An antibody Fv against an alphaproteobacterial N-acetyltransferase

A phenylalanine stood out among the mostly polar residues of a surface loop on this N-acetyltransferase from Alphaproteobacteria. That loop, with neighbouring strands and a helix, formed the site for a series of antibody variants. Nothing was measured in a lab: structures and outcomes alike were computed.

Target sequence: MGKSKGEPANRHPWGSVRDNPEFSRFELDIDGETALAYYRIDNDVMVFTSTQTPPKLRGQGVASELIRNALEFARARGLKVQGDCAFVADYVEKHPEYQDLLP

Starting Fv: VH: QVQLVQSGAEVKKPGSSVKVSCKASGYTFTDYYMNWVRQAPGQGLEYLGIILPEAGETNYNEKFKGRVTITADKSTSTAYMELSSLRSEDTAVYYCARTDKRSYDTETDEEVWGQGTMVTVSS VL: DVVMTQSPLSLPVTLGQPASISCRSSQSLYYGKGKYFLYWFQQRPGQSPRRLIYQASNRDSGVPDRFSGSGSGTDFTLKISRVEAEDVGVYYCMQRVQMPTTFGQGTKLEIK

A model of the two together, with the target as the first chain:
């Protein structure tokens, strides 16, 4: 029984956003690269602390897609959010549909 | 067969440091997480932290941040845990444990623990 | 931190009888997609911990089918349908839903 499946799939540039609680981050795999959004959880608040987009993925909306999914994850878990990093703070400011998640 | 073999028991004085090794075999070292957990005599289990050996990335229990350093040597398939500024309450058996990289859908590979390393901190 | 509380802490059992261990978490262990990231470990005397159950209810390979896990939300149970002498040891629940990973206090299973 293997830990990976060699399943055929549509070729598309983006995998699914997933949470990695062991490293306190969200991950998005694209073409062998991984974009990351780090967080910590203080009480019921998910505090986003930094984002990392590999250079070759920049300018393609990757960080925005990562953060959008991370915010939806926080909503589904009943968490509030706080952007301690500039990208996330700016994203929430520009997207009113997520401002209800602010503490 | 997956195996984790740890270094031998250590006796240390307060204020010193200890570095415990964990040599992995029987699998691709860089494909799994390595965790460190300790158990004081007669007590329960306490988590120290984790490393992804491929990138060397770590995450620590905040209780130990500043005192614990976890590293990995890919060429020897060996993980290390170093604990500094030792105190008597750091007396414990220290375990390494291999865990699967999780996804939303599966978490299937065997969790393997080392045999443990007793670290005794006394004057 | 997510606090994990086990009961009972001491569990004397007659050979061949069932045993049940409870674990409660201070927060939901729901992780999405119907999964609860709750784990059960056995530590036999003088040995390293061994994972028995992952994601609340899935038995690891090689774990006898007399062990079963159940529960949801914040309340989880490990059951042993017929206790055998080799089951003596300490049992821990553990969560992996958020860092740091935390364990229950342990339940010491003994034969009466």
């Amino acid at each position: 029984m293997g830990k990976s499946k060699g399943e055929p799939a549509n070729r598309h540039p983006w995998g699914s956003v997933r949470d990695n609680p062991e490293f306190s981050r969200f991950e998005l795999d694209i073409d062998g690269e991984t974009a990351l959004a780090y967080y910590r959880i203080d009480n019921d608040v998910m505090v986003f602390t930094s984002t990392q987009t590999p250079p070759k993925l920049r300018g393609q909306g990757v960080a925005s897609e990562l953060i959008r999914n991370a915010l939806e994850f926080a909503r589904a878990r009943g968490l509030k959010v706080q952007g301690d990093c500039a990208f996330v703070a700016d994203y929430v400011e520009k997207h009113p549909e997520y401002q209800d998640l602010l503490p | 067969q997956v195996q984790l073999v740890q270094s031998g028991a250590e006796v240390k004085k307060p204020g010193s440091s200890v570095k415990v090794s964990c040599k992995a075999s029987g699998y691709t070292f860089t494909d799994y997480y390595m965790n460190w957990v300790r158990q004081a005599p007669g007590q329960g289990l306490e988590y120290l932290g984790i490393i992804l050996p491929e990138a060397g990335e770590t995450n620590y229990n905040e209780k130990f941040k500043g005192r614990v350093t976890i590293t990995a040597d890919k060429s020897t398939s060996t993980a290390y845990m170093e604990l500094s500024s030792l105190r008597s309450e750091d007396t414990a058996v220290y375990y390494c444990a291999r865990t699967d990289k999780r996804s939303y859908d599966t978490e299937t590979d065997e969790e393997v623990w080392g045999q443990g390393t007793m670290v005794t901190v006394s004057s | 931190d997510v606090v994990m509380t086990q009961s009972p802490l001491s569990l004397p059992v007659t050979l061949g009888q069932p045993a049940s261990i409870s674990c409660r978490s201070s927060q939901s262990l729901y992780y999405g997609k119907g999964k609860y990231f709750l784990y059960w470990f056995q530590q036999r005397p003088g040995q390293s911990p061994r994972r028995l159950i992952y994601q609340a209810s899935n038995r690891d390979s090689g774990v006898p089918d007399r062990f079963s896990g159940s529960g949801s939300g914040t309340d989880f149970t490990l059951k042993i349908s017929r206790v055998e002498a080799e089951d003596v040891g300490v049992y821990y629940c553990m969560q992996r839903v958020q860092m740091p990973t935390t364990f229950g206090q342990g339940t010491k299973l003994e034969i009466k």

Heavy and light chain residues are prefixed H: and L:, and target residues have no prefix. Numbering runs sequentially along each chain rather than by an antibody scheme.

At the start, H:Tyr33 and the second heavy loop, CDR-H2, gathered around Phe23. H:Tyr104 and L:Tyr31 hydrogen-bonded to the Asp19 backbone, and L:Gln98 lay against Ile41. Each step was made on the best design so far, the incumbent.

The first step changed H:Thr108, a CDR-H3 residue with no lasting target contact, to Tyr. The variant was predicted to bind about as tightly as the incumbent and was set aside. The tyrosine found no partner either, while H:Leu52 slipped off Phe23 and H:Arg102 off Pro21.

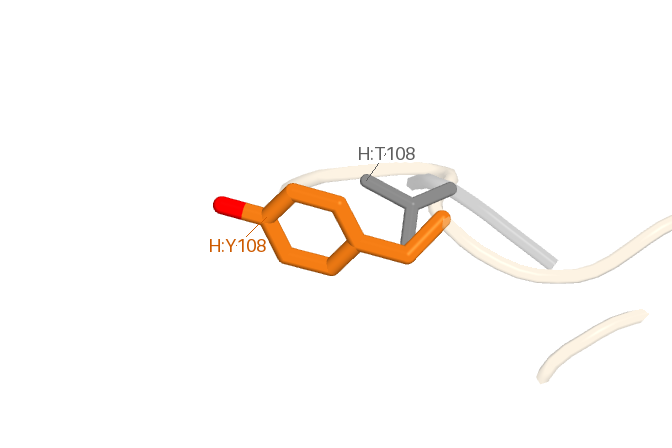
H:Thr108 to Tyr, with the old side chain gray and the new one orange; target residues, blue in the close-ups, are too distant to appear here. Each close-up shows one of several predicted models, with close polar atoms joined by dashes; the discussion ignores those that don't recur across predictions.

L:Thr101 to Phe replaced a CDR-L3 residue that also lacked a steady partner. Modelled binding moved upward, and this became the incumbent. The ring settled against Pro21 and Glu22, probably covering surface that threonine was too short to reach; aromatic faces pair well with proline. The gain came even though H:Arg102 lost its Pro21 contact and its salt bridge to Glu22.

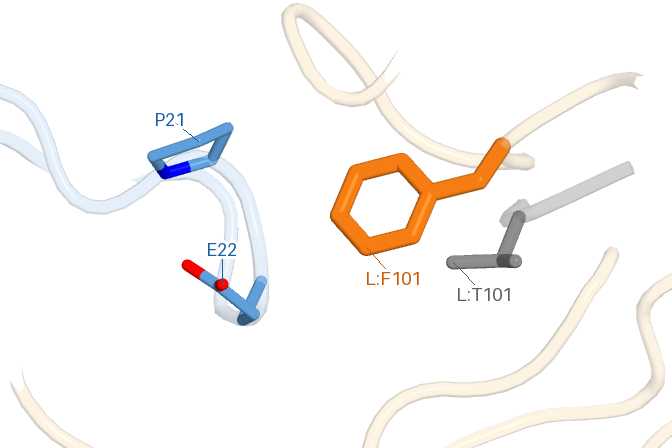
L:Thr101 to Phe, with Pro21 and Glu22.

H:Glu57 to Ile altered a CDR-H2 residue that leaned on Phe23 and formed a salt bridge with Arg25. The predicted effect was weaker binding, so glutamate stayed. Isoleucine still touched Phe23, which suggested that the missing charge pair was the cost.

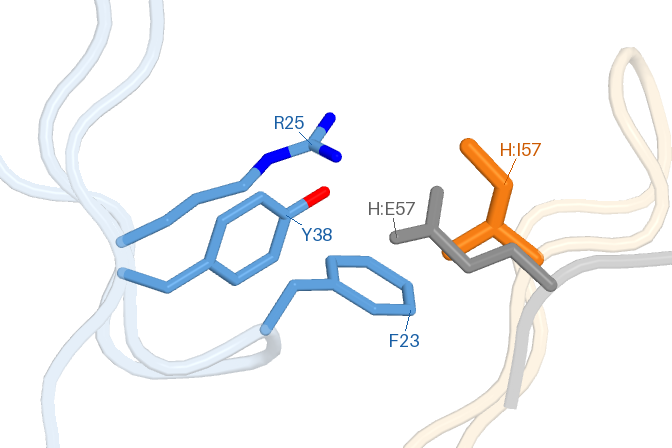
H:Glu57 to Ile, with Phe23, Arg25 and Tyr38.

H:Arg102 in CDR-H3, by now without a steady contact, was changed to Asn. With this edit, computed binding stayed put, as did the incumbent. Asparagine was equally unengaged, so the position seemed to contribute little in this background.

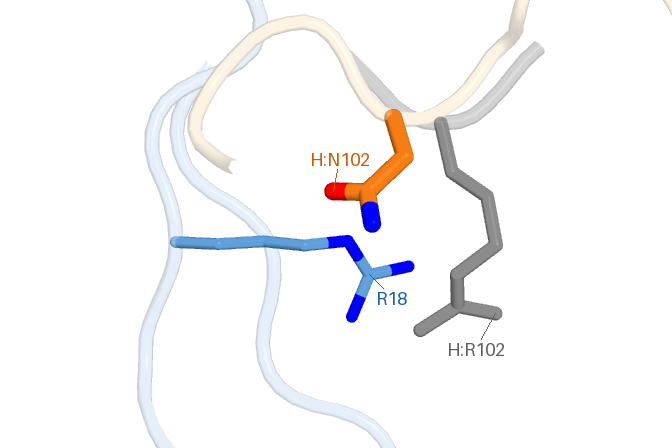
H:Arg102 to Asn, with Arg18.

H:Tyr33 to Thr and H:Asn59 to Leu came together. The CDR-H1 tyrosine had hydrogen-bonded to Asn20 and rested on Glu22 and Phe23; the CDR-H2 asparagine had bonded to the Glu22 backbone and touched Phe23. Predicted binding deteriorated sharply, and the pair was dropped. The variant could not be placed reliably on the target. Losing those hydrogen bonds was a plausible cause, though the blame could not be divided between the edits.

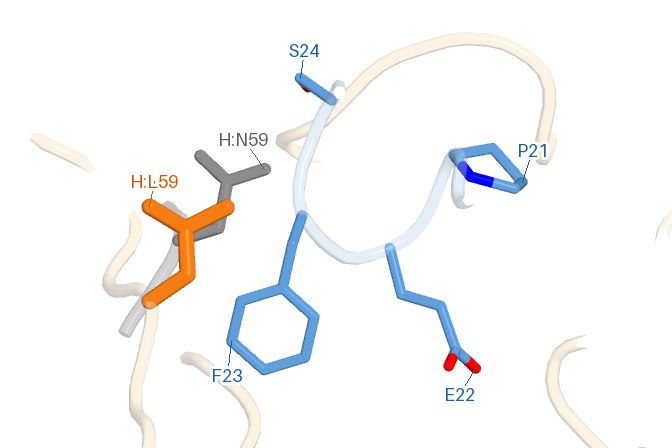
H:Asn59 to Leu, with Pro21, Glu22, Phe23 and Ser24.

H:Tyr33 to Val then changed only the residue spanning Asn20, Glu22 and Phe23. Predicted affinity was compromised, and tyrosine was retained. Valine made no lasting contact, presumably because it had neither the ring's reach nor its hydroxyl.

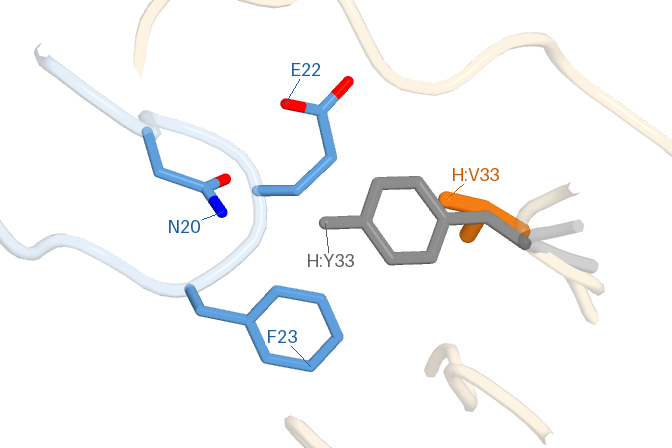
H:Tyr33 to Val, with Asn20, Glu22 and Phe23.

H:Glu57 to Trp put an indole in place of the acid beside Phe23 and Arg25. This variant was predicted to bind far less tightly and was discarded. With no trustworthy pose, I could only infer that extra bulk compounded the loss of the salt bridge.

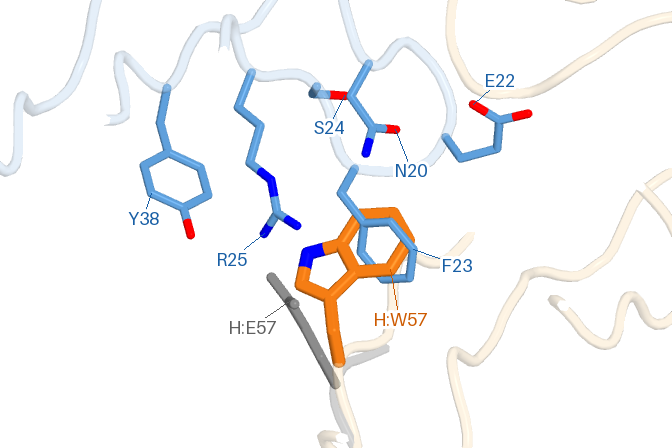
H:Glu57 to Trp, with target residues including Phe23, Arg25 and Tyr38.

H:Ile50 to Tyr changed a CDR-H2 side chain nestled against Glu22 and Phe23. Per the model, binding moved steeply downward, and isoleucine stayed. No dependable arrangement of the complex emerged; perhaps the space was too snug for a long, rigid ring.

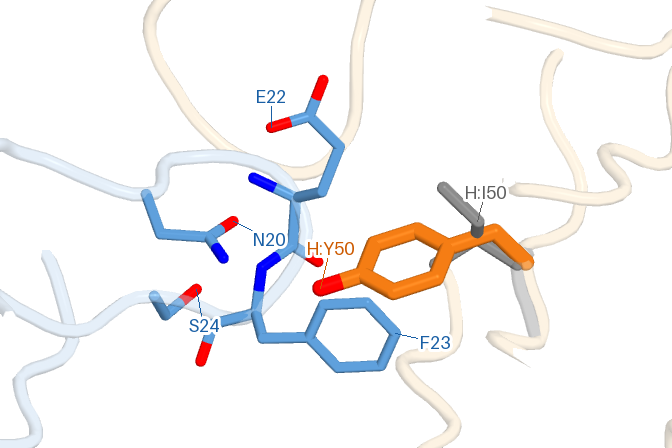
H:Ile50 to Tyr, with Asn20, Glu22, Phe23 and Ser24.

H:Tyr33 to Glu exchanged the ring contacting Asn20, Glu22 and Phe23 for a carboxylate. The computed effect was weaker binding, and the edit was rejected. The old contacts vanished and the new acid sat near Glu22, likely adding repulsion to the loss of the ring. H:Arg102 regained its salt bridge to Glu22, apparently without making up the difference.

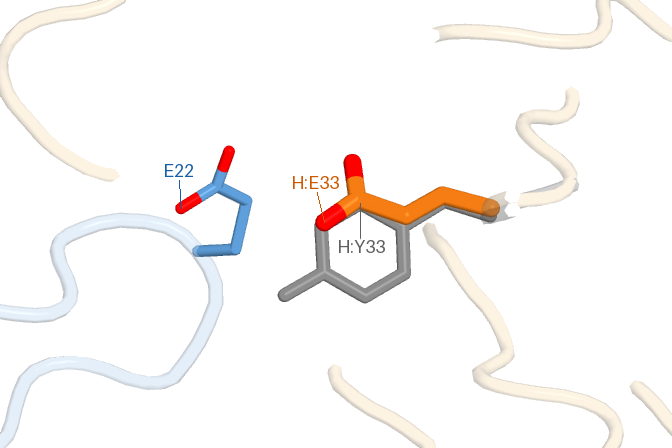
H:Tyr33 to Glu, with Glu22.

H:Leu52 to Asp placed a carboxylate in CDR-H2, where leucine had flanked Phe23. With this edit, predicted binding went up, and the variant became the incumbent. Aspartate also lay against Phe23, so its contacts did not explain the gain. A negative charge might have suited a patch that included Arg25, but the aspartate formed no salt bridge.

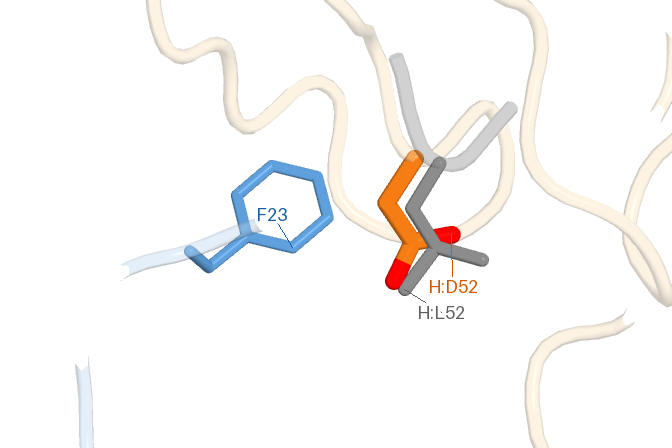
H:Leu52 to Asp, with Phe23.

L:Arg96 to Tyr and L:Val97 to Gln were paired in CDR-L3. The arginine had grazed Pro21, and the valine's backbone had hydrogen-bonded to Arg77. Modelled binding was essentially unchanged, and neither edit was kept. The pose shifted: L:Tyr96 still only brushed Pro21, while L:Gln97 met Ile41 instead of Arg77. New hydrogen bonds joined L:Gln27 to the Ile41 and Asn43 backbones, and the L:Ser28 backbone to Asp44. Meanwhile H:Glu57 lost a hydrogen bond to Tyr38, H:Tyr104 left Arg18, and L:Tyr31 stopped resting on Asp19. Gains and losses seemed to cancel.

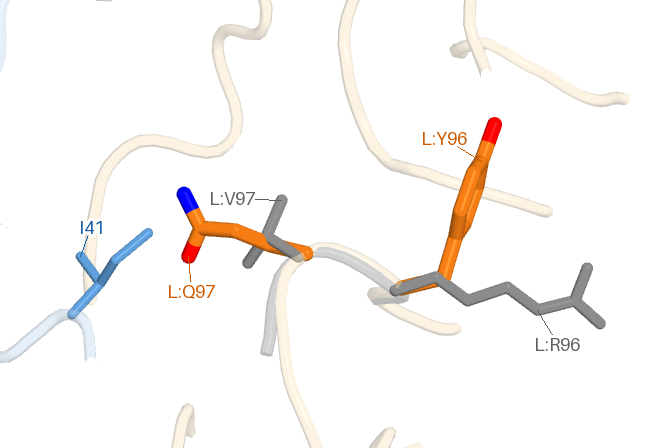
L:Arg96 to Tyr and L:Val97 to Gln, with Ile41.

H:Ile51 to Trp accompanied H:Glu57 to Asp in CDR-H2. The isoleucine had scarcely reached Phe23, whereas the glutamate had engaged Phe23, Arg25 and Tyr38. Predicted affinity was reduced, and the incumbent stood. Tryptophan remained marginal to Phe23. Aspartate kept Phe23 and the Arg25 salt bridge but lost the Tyr38 hydrogen bond, and H:Tyr104 came off Arg18. The shorter acid may have lacked reach, although an indirect effect of the tryptophan could not be excluded.

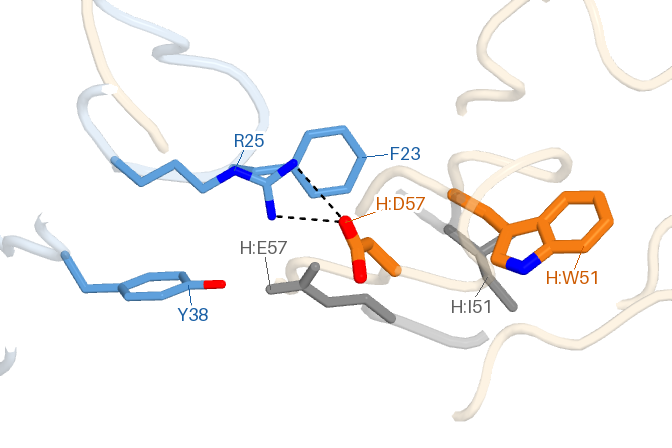
H:Ile51 to Trp and H:Glu57 to Asp, with Phe23, Arg25 and Tyr38.

L:Asn58 to Tyr came with L:Val97 to Ile. The CDR-L2 asparagine had no regular partner, and the valine had held Arg77 through its backbone. The variant was predicted to bind more tightly, and both edits entered the incumbent. L:Tyr58 made no steady contact, while L:Ile97 lay against Arg77 in place of the backbone bond. L:Phe37 also took over from L:Tyr31 on Pro21. Better packing against the helix was a reasonable explanation, but neither edit was tested alone.

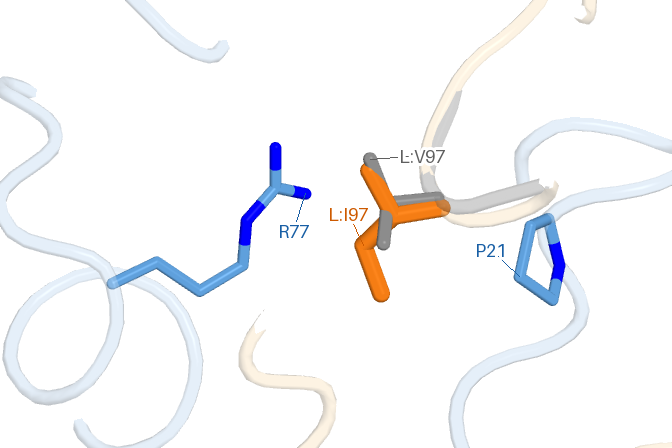
L:Val97 to Ile, with Pro21 and Arg77.

L:Met99 to Gln changed a CDR-L3 residue that skimmed Pro21, Glu22 and Ser24. Computed binding moved neither up nor down appreciably, so methionine stayed. Glutamine pressed against Glu22 and hydrogen-bonded to its backbone, perhaps only repaying the cost of stripping water from the amide.

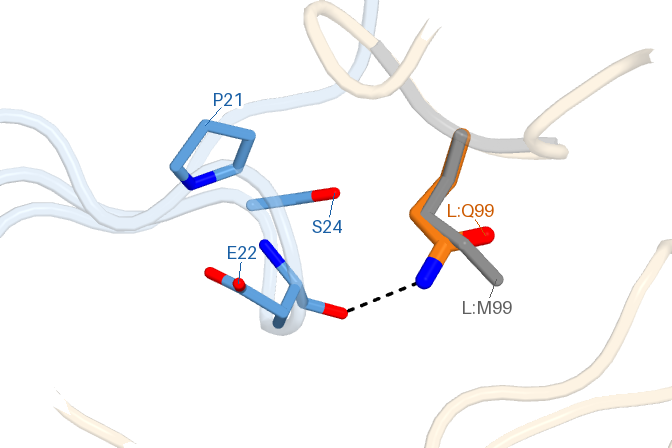
L:Met99 to Gln, with Pro21, Glu22 and Ser24.

H:Asp100 to Asn neutralized a CDR-H3 residue in faint contact with Glu22. The expected binding was neither clearly stronger nor weaker, and the edit was left behind. Asparagine had no steady contact, and any repulsion between the original acids had probably been small.

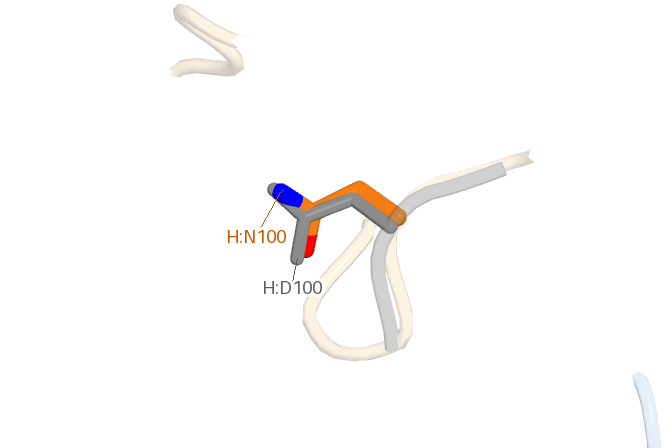
H:Asp100 to Asn, with no target residue near enough to draw.

L:Arg96 to Tyr was then made alone, again replacing a glancing contact with Pro21. Relative to the incumbent, predicted binding deteriorated greatly, and arginine was kept. This time tyrosine lay against Glu22 and hydrogen-bonded to it, contacts that did not explain the fall. Since the same edit had been tolerated alongside L:Gln97 in a shifted pose, its effect probably depended on the surrounding residues.

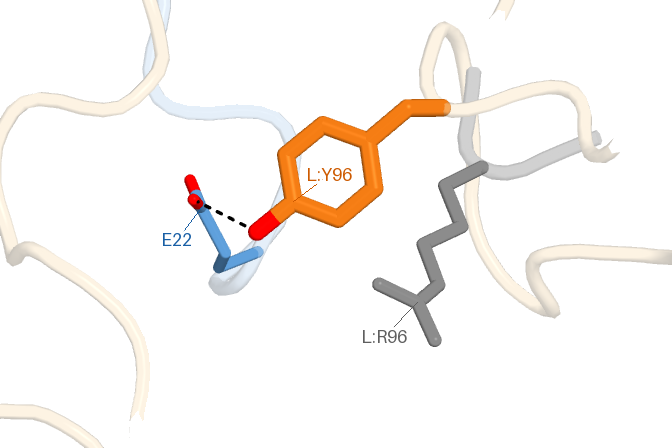
L:Arg96 to Tyr, with Glu22.

The best design of the series carried H:Leu52 to Asp, L:Asn58 to Tyr, L:Val97 to Ile and L:Thr101 to Phe. Its predicted binding ranked far above that of the start, and its interface was modelled with confidence.

Final Fv: VH: QVQLVQSGAEVKKPGSSVKVSCKASGYTFTDYYMNWVRQAPGQGLEYLGIIDPEAGETNYNEKFKGRVTITADKSTSTAYMELSSLRSEDTAVYYCARTDKRSYDTETDEEVWGQGTMVTVSS VL: DVVMTQSPLSLPVTLGQPASISCRSSQSLYYGKGKYFLYWFQQRPGQSPRRLIYQASYRDSGVPDRFSGSGSGTDFTLKISRVEAEDVGVYYCMQRIQMPFTFGQGTKLEIK

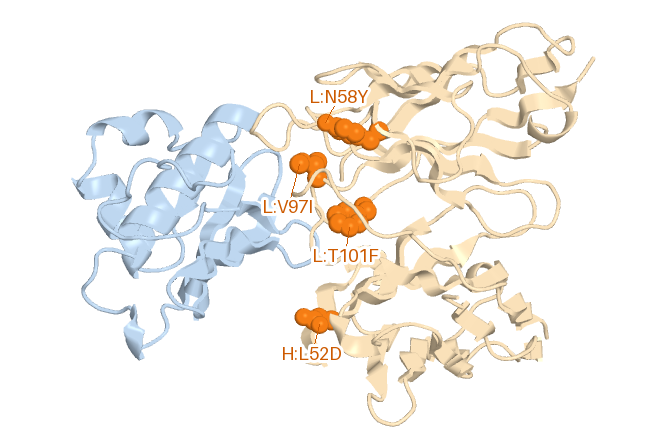
The whole final complex, with the target pale blue, the binder pale orange and side chains that differ from the start as orange spheres.

Overall, the predictions favored a close grip on the target loop from Asn20 to Phe23. On the heavy chain, that meant the ring and hydroxyl of H:Tyr33, a compact hydrophobic side chain at H:Ile50, the small acid H:Asp52 rather than leucine, and the longer acid H:Glu57 reaching both Arg25 and Tyr38. H:Asn59 supplied hydrogen bonds to the Glu22 backbone and Ser24, though it was never varied alone. On the light chain, they favored the aromatic L:Phe101 against Pro21 and Glu22 and, as a pair with L:Tyr58, the aliphatic L:Ile97 against Arg77. L:Tyr30 and L:Tyr31, both unedited, covered Ala76 and Phe73 on the same helix.

The predictions argued against small or acidic replacements for H:Tyr33, hydrophobic ones for H:Glu57, and tyrosine in place of H:Ile50 or, in the final background, L:Arg96. They were largely indifferent to the edits tried at loosely engaged CDR-H3 positions, and an added hydrogen bond did not by itself earn a better prediction.